# Designing a nanobody against a Comamonas DUF4375 protein

The target was a DUF4375 domain-containing protein from Comamonas: MTAENSLPEDAVSHEELLDLGARLQQALKNRADPQQPVSQAVTDVMLAAFIARNLHQGGFAQLFFNAQGGYLREMADMLQNVNARNTLNLYERAVRVCLADKPGYQSFLASDFVSDSALKNALHEVSLDYFASGLQFELEAAAQLRLVCQQARIWLRQHSCL

The starting binder was a nanobody of 121 residues: QVQLQESGGGLVQAGGSLRLSCAASGRPIREYDMGWYRQAPGKERELVATINILDTTDYADSVRGRFTIARDNAKNTVYLQMNSLNPEDTAVYYCNAASPGLLGLGPRNYWGQGTQVTVSS

Predicted complex (target, then binder):
């Protein structure tokens, strides 16, 4: 009758995650003090939404290009916190690919994204492993990501009236 | 979280050399921009040297040519080689690890406890 057993009950859908991330990002723009730190849950949801969107759009090459070097360790820490072990392993492999060819990485980040490069091809290979194994970050993170999202929604309610 | 511990400070004569070390634990330094800052008594903390994750270095004008920053990812350690020291280099030297910001989240900074460098005339 229903397809409930094809998805974990506590999984966060791709669309739900991206919507929450966008709302959190907008709330950060509206803060009176943009230097004030935000909770770990808000940080983790925004990073999770960023990873989910970019992996969907263009794999690890898209992810690293759009990150522009920001929060490299913090993204790995978030993946560990939400128990996304397989995605974390591939993410760390992608980091190693970038840092093993630092001049290529610098050129890649400064590029138009469209131009071919050895680094872009190497990142594509990591993306193929992500997609070929049927990994879906949101499903792997399941209950832990749901819990973090609940905490971030509390923060959002507290800051939406400002 | 990355934890940073400086060592190698001390008393040295003008014209001498020292090598500071910053041992990191908890996280690998290869994924951070690393730096050295210093603070003399009564002065603001100032940048001395940085080495980003791409190994691009930058130096304050007052130390350029005399100081060298280097990282050893295998030992999870950052160094500051200080040559041709003068009394104006006297300060507490601090190690810094930084993540650039993302999506409007501000940069993250982690600091060591500092090590005293004293240069006598």

The site centred on a target loop, Q68 to Y71, and the helices around it. The binder's CDR3 laid leucines against a hydrophobic patch that included target M46, F50 and Y71. CDR1 faced the charged target residues R73 and D77, while CDR2 met target K102, Y105 and Q106. Residues are numbered sequentially along each chain, not by an antibody scheme.

All structures and outcomes here are predictions from a structural model, unverified by experiment. Each trial was compared with the parent, meaning the best design up to that point.

## The central loop and its flanking helices

Trial 1 made P100->R in CDR3, and the call was that predicted binding went up. Proline and arginine both formed a backbone-to-backbone hydrogen bond with target Y71, so the contacts did not explain the gain. Removing the proline ring may have let the binder's loop settle more comfortably. R100 was carried forward.

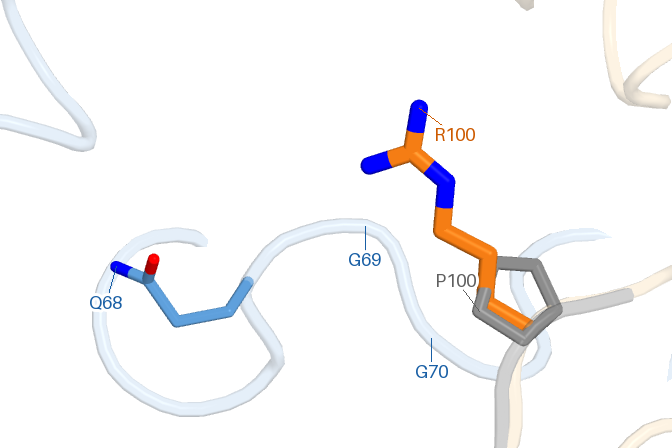
P100->R beside target Q68, G69 and G70, with the old side chain in gray, the new one in orange and target residues in blue. Throughout, dashed lines are the polar contacts of just the one model drawn; some don't hold up in repeat predictions, and the text doesn't count them.

Trial 2 made E31->L in CDR1 and L103->S in CDR3, and with both in place the binder was expected to bind better. Position 31 gave up a salt bridge to target R73 and contact with V95, and its leucine lay against target L72 and R73. Serine at 103 only grazed target M46 and F50, where leucine had packed, while binder L105 reached target L47. Neither change could be credited alone, but together they more than made up for the lost contacts. Both joined the parent.

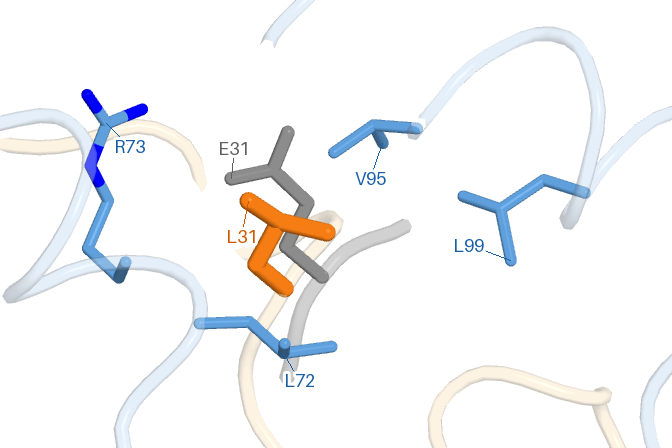
E31->L among target L72, R73, V95 and L99.

Under R27->Y in CDR1 and L102->F in CDR3, in trial 3, predicted binding was severely impaired. Tyrosine still touched target R73 but lost the salt bridge to D77. Phenylalanine kept the leucine's target neighbours and added L47, yet binder L105 lost its own contact with L47, and the backbone bond from binder R100 to target Y71 disappeared. The larger ring may have crowded CDR3, although the missing salt bridge could also have mattered. Neither change was kept.

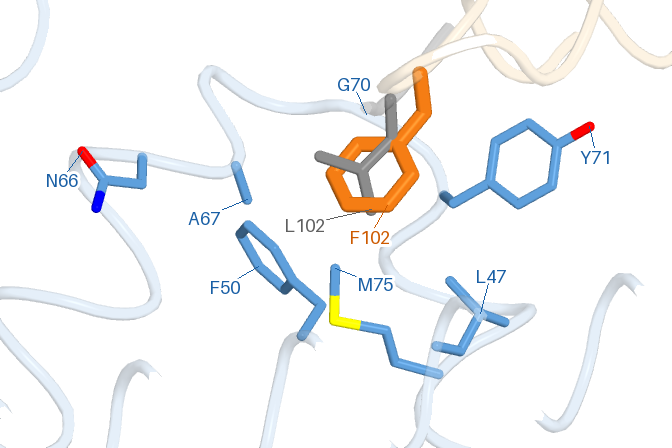
L102->F amid target L47, F50, A67, G70, Y71 and M75.

## The CDR1 and CDR2 side

Trial 4 looked at I53->M in CDR2, and the prediction was essentially no effect on binding. Isoleucine had only brushed the target, whereas the longer methionine rested against target L72 and Y105. Elsewhere, binder L102 lost contact with target M75. The added packing brought no net benefit, and I53 stayed.

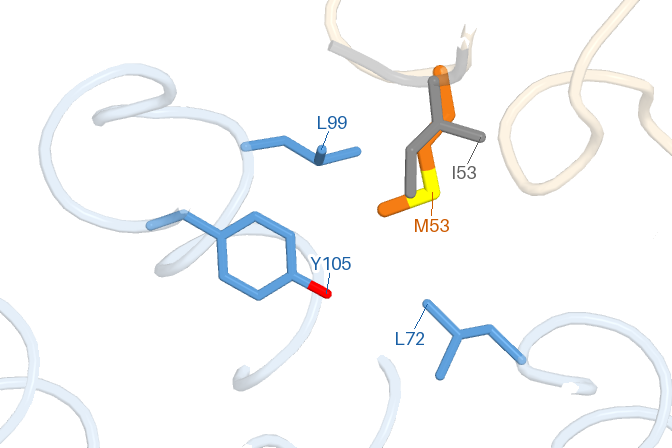
I53->M near target L72, L99 and Y105.

Carrying L31->S in CDR1 and D55->H in CDR2, the binder of trial 5 was predicted to bind less well than the parent. Serine still met target L72 and R73, but it offered less nonpolar surface than leucine. Histidine lay against target K102 without the aspartate's salt bridge. Either loss could have been responsible, and new contacts from binder P28 to target R73 and binder Y110 to target E74 did not compensate. The parent stood.

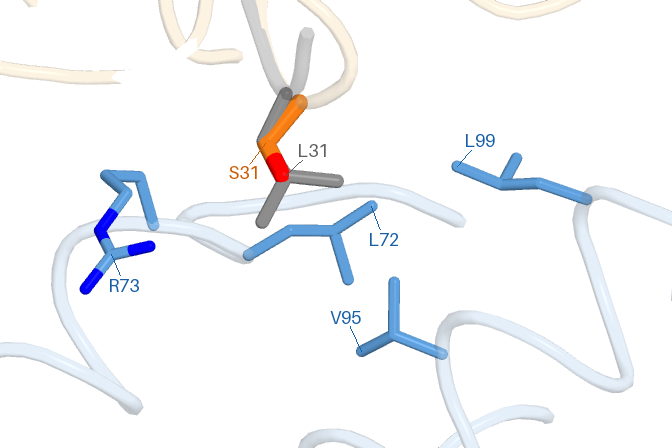
L31->S facing target L72, R73, V95 and L99.

## CDR3 along the central loop and target E74

For the Y110->W variant of trial 6, the modelled interface bound worse. Both aromatic residues made only glancing contact with target E74, and the differences appeared elsewhere. Binder R108 traded its hydrogen bonds with target T43 and Y71 for a salt bridge to E74, and binder R30 came close to the like-charged target R73. The bulkier ring probably acted indirectly, by disturbing other side chains. Y110 was retained.

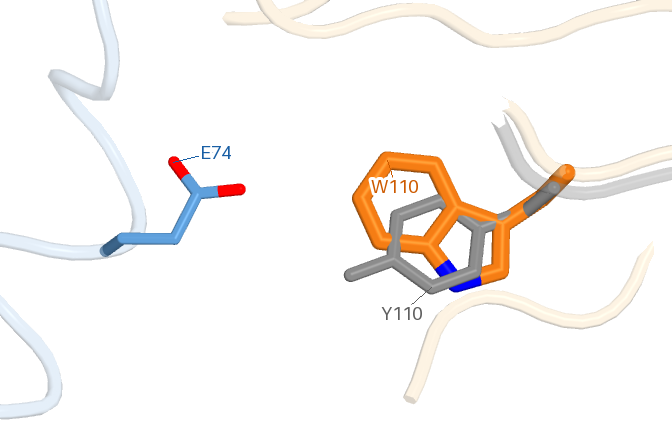
Y110->W next to target E74.

Trial 7 combined R100->G and L102->N, and the call was that predicted binding fell sharply. The variant could not be placed reliably on the target, so no new contacts could be read. In the parent, binder L102 sat among target F50, A67, G70, Y71 and M75, a largely nonpolar setting likely to suit an amide poorly. Glycine may also have loosened the backbone that bonded to target Y71. Both changes were dropped.

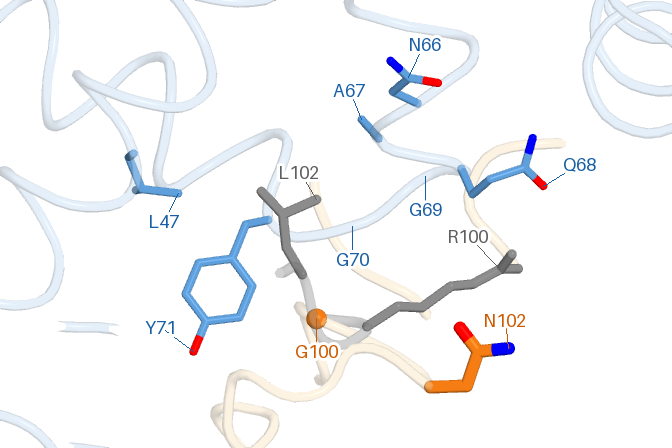
R100->G and L102->N laid onto the parent's pose, near target L47 and N66 to Y71.

Trial 8 made R100->P and G101->A, with which the binder was expected to bind about equally well. Proline leaned on target G69 and G70 but lacked the backbone bond to Y71, while alanine, like glycine, scarcely met target G70 and Y71. Binder S103 gained contact with target F50, and binder L102 lost target M75. Since proline had fared worse than arginine in trial 1, the alanine or the changes inherited from trial 2 may have offset its cost. The parent kept R100 and G101.

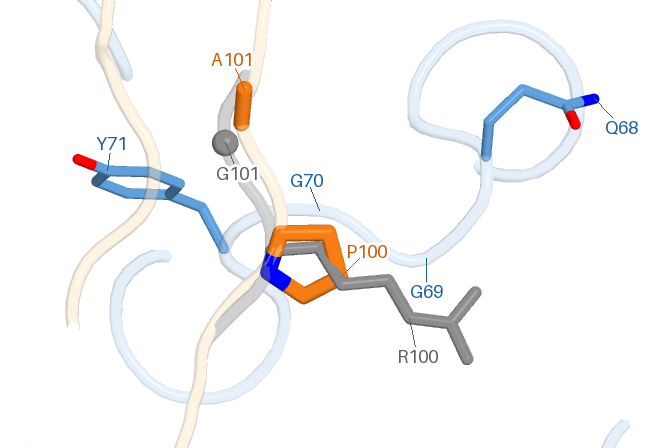
R100->P and G101->A along target Q68, G69, G70 and Y71.

## Around target K102 and R73

Under L54->D in CDR2, in trial 9, computed binding was impaired. Leucine had covered target K102, Y105 and Q106. Aspartate lost the contact with Y105, although both it and binder T56 gained hydrogen bonds to target Q106. Such bonds must compete with water, and they apparently did not repay the loss of nonpolar packing against the aromatic ring. L54 stayed.

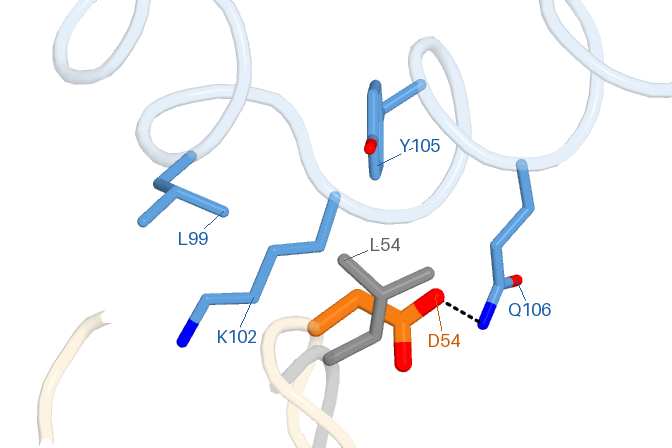
L54->D beside target L99, K102, Y105 and Q106.

Trial 10 looked at Y32->M in CDR1 with L54->I in CDR2, and the prediction was reduced binding. Methionine still touched target R73, and isoleucine kept the leucine's partners, so the local contacts offered little explanation. Farther away, binder R30 lost target L99 and binder L102 lost target M75. Side-chain shape may have mattered at either changed position, and the pair was discarded.

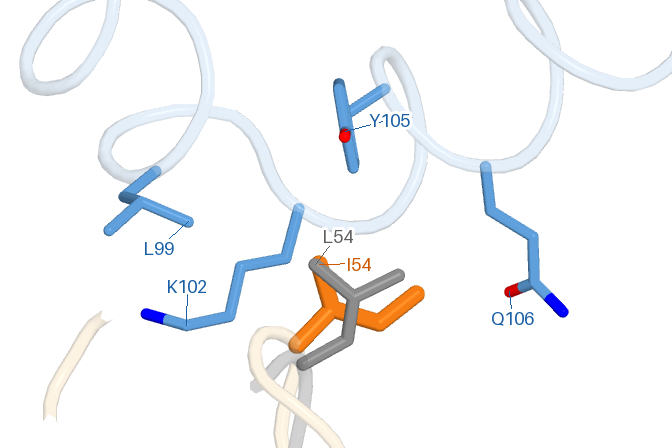
L54->I beside target L99, K102, Y105 and Q106.

Carrying L31->R in CDR1 and G104->T in CDR3, the binder of trial 11 was greatly impaired in predicted binding. No dependable complex emerged. Binder L31 had rested on target L72 and R73, so arginine there would probably have put two positive charges together. Binder G104 had hardly touched target Q25 and L28, but glycine permits backbone turns that threonine resists. These explanations could not be separated, and the parent remained.

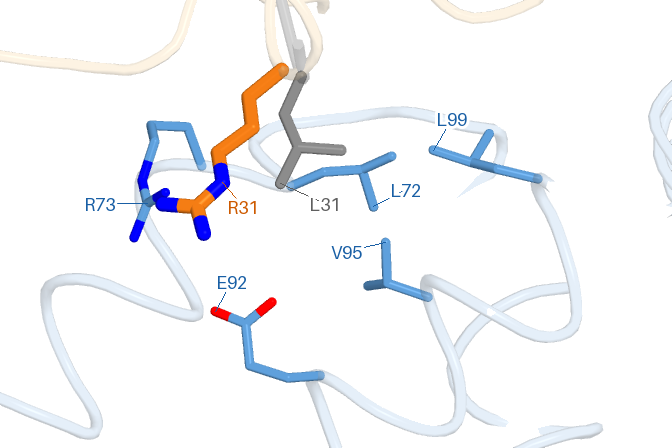
L31->R laid onto the parent's pose, among target L72, R73, E92, V95 and L99.

## Around target T43, Y71 and R73

For the L105->S variant of trial 12, the modelled interface bound far worse. Leucine had nestled among target T43, M46, L47 and Y71, and with serine the model found no trustworthy binding arrangement. Because this change came alone, it tied the loss directly to binder position 105. A small polar side chain presumably left the hydrophobic pocket unfilled. L105 was kept.

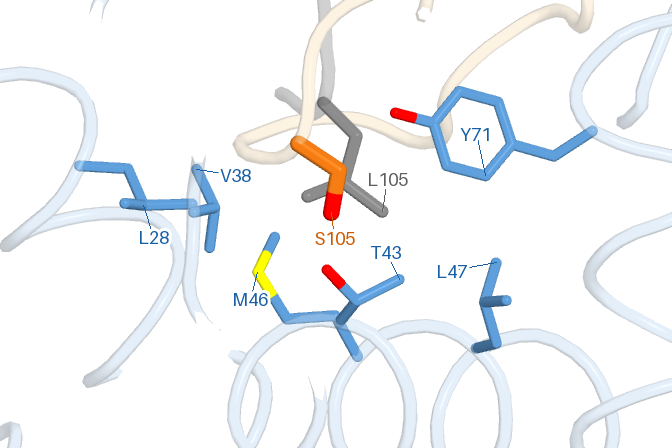
L105->S laid onto the parent's pose, amid target L28, V38, T43, M46, L47 and Y71.

Trial 13 paired Y32->V in CDR1 with R108->Y in CDR3, and the call was a steep drop in predicted binding. Valine barely reached target R73, on which the tyrosine had rested. Binder R108 had hydrogen-bonded to target T43 and Y71, but its replacement engaged target E74 instead. The binder shifted on the target, and its S99 lost hold of target Y71 and E74. One or both original residues probably helped set the binder's orientation, and both were retained.

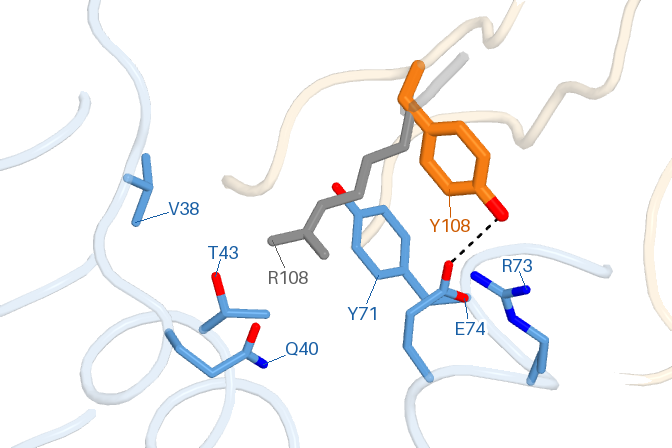
R108->Y near target V38, Q40, T43, Y71, R73 and E74.

Trial 14 made G104->W and R108->D in CDR3, with which the binder was expected to bind far worse. Its position on the target became too uncertain to interpret. Aspartate lacked arginine's reach toward target T43 and Y71 and might have been repelled by target E74. Tryptophan could equally have overloaded a turn built around glycine. Neither change went forward.

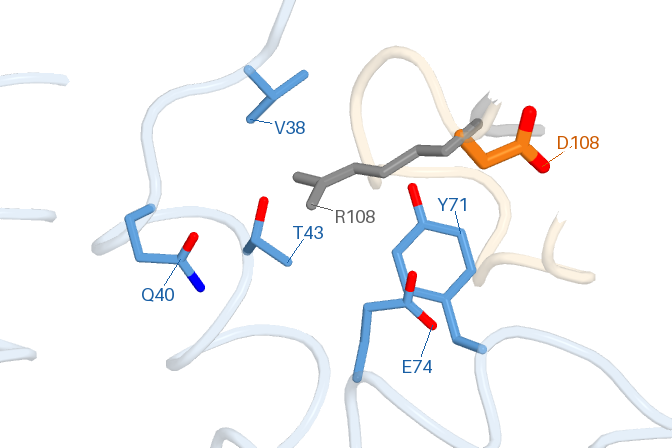
R108->D laid onto the parent's pose, near target V38, Q40, T43, Y71 and E74.

Under Y32->T in CDR1 and L105->R in CDR3, in trial 15, computed binding was heavily impaired. Again there was no convincing placement. Arginine would have brought a charge into the leucine's nonpolar pocket, an explanation consistent with trial 12. The short threonine may also have lost the tyrosine's contact with target R73. The parent was unchanged.

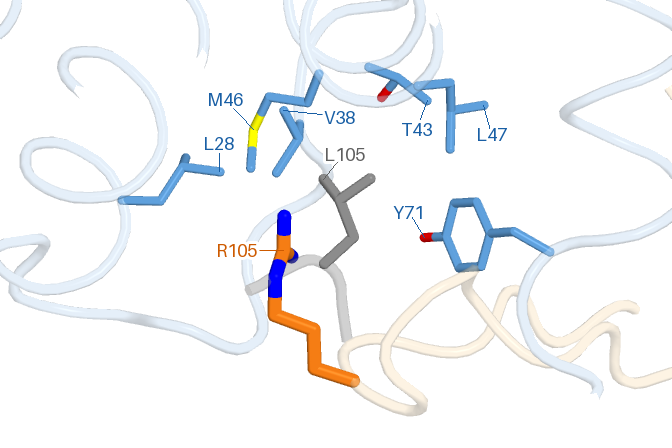
L105->R laid onto the parent's pose, amid target L28, V38, T43, M46, L47 and Y71.

Trial 16 looked at R30->D in CDR1 with G106->P in CDR3, and the prediction was enhanced binding. Aspartate kept the contact with target L99 and added a salt bridge to target R73. Proline preserved the backbone hydrogen bond to target Y71 and set its ring against target V38. Binder P28, L31 and I53 also gained contacts with target R73, V95 and K102, respectively. Better charge pairing and a stiffer loop were both plausible causes, though neither was tested alone. Both changes were adopted.

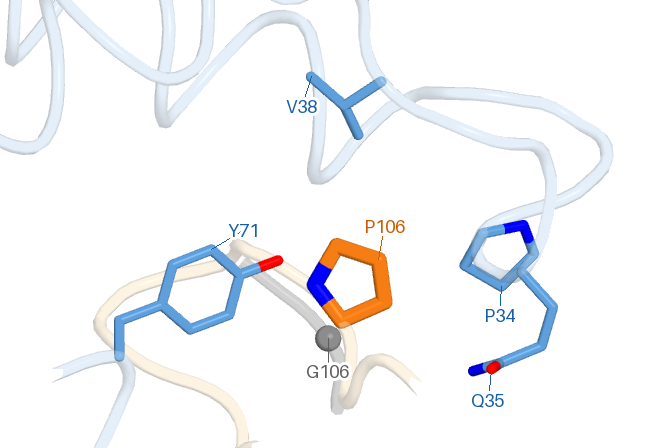
G106->P beside target P34, Q35, V38 and Y71.

## The whole interface

The best design came from trial 16 and was predicted to bind far better than the start, with a confidently modelled interface. It carried R30->D, E31->L, P100->R, L103->S and G106->P.

Its sequence was: QVQLQESGGGLVQAGGSLRLSCAASGRPIDLYDMGWYRQAPGKERELVATINILDTTDYADSVRGRFTIARDNAKNTVYLQMNSLNPEDTAVYYCNAASRGLSGLPPRNYWGQGTQVTVSS

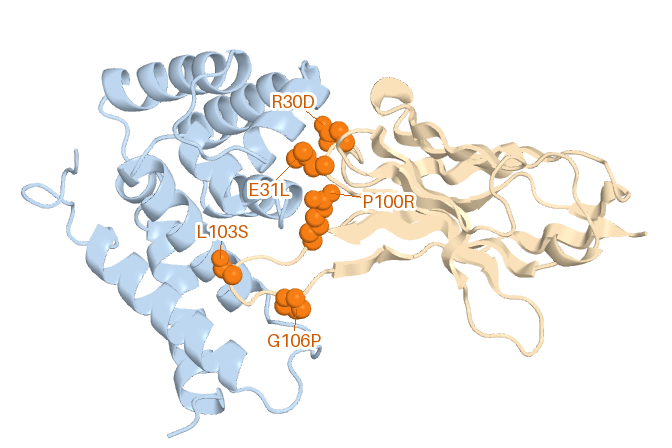
The final complex, with the target in pale blue, the binder in pale orange and side chains that differ from the start as orange spheres.

The predictions favored a CDR3 that combined hydrophobic packing with hydrogen bonds around target Y71. The clearest case was leucine at binder position 105, while paired changes also supported leucine at 102 and arginine at 108. Binder R100 and P106 held target Y71 through their backbones, and a small serine sufficed at 103.

On the other side of the site, the predictions favored surrounding target R73 with an acidic D30, a nonpolar L31 and an aromatic Y32, while binder R27 paired with target D77. In CDR2 they favored L54 against target Y105 and D55 opposite target K102. Except for L54, these preferences rested on paired changes.

The predictions argued against polar or charged residues at binder 102 and 105, aspartate at 54, added bulk at 102, 104 and 110, and changes that drew position 108 away from target T43 and Y71. New contacts alone were a poor guide, since variants that gained them while giving up established ones often did no better than the parent, or worse.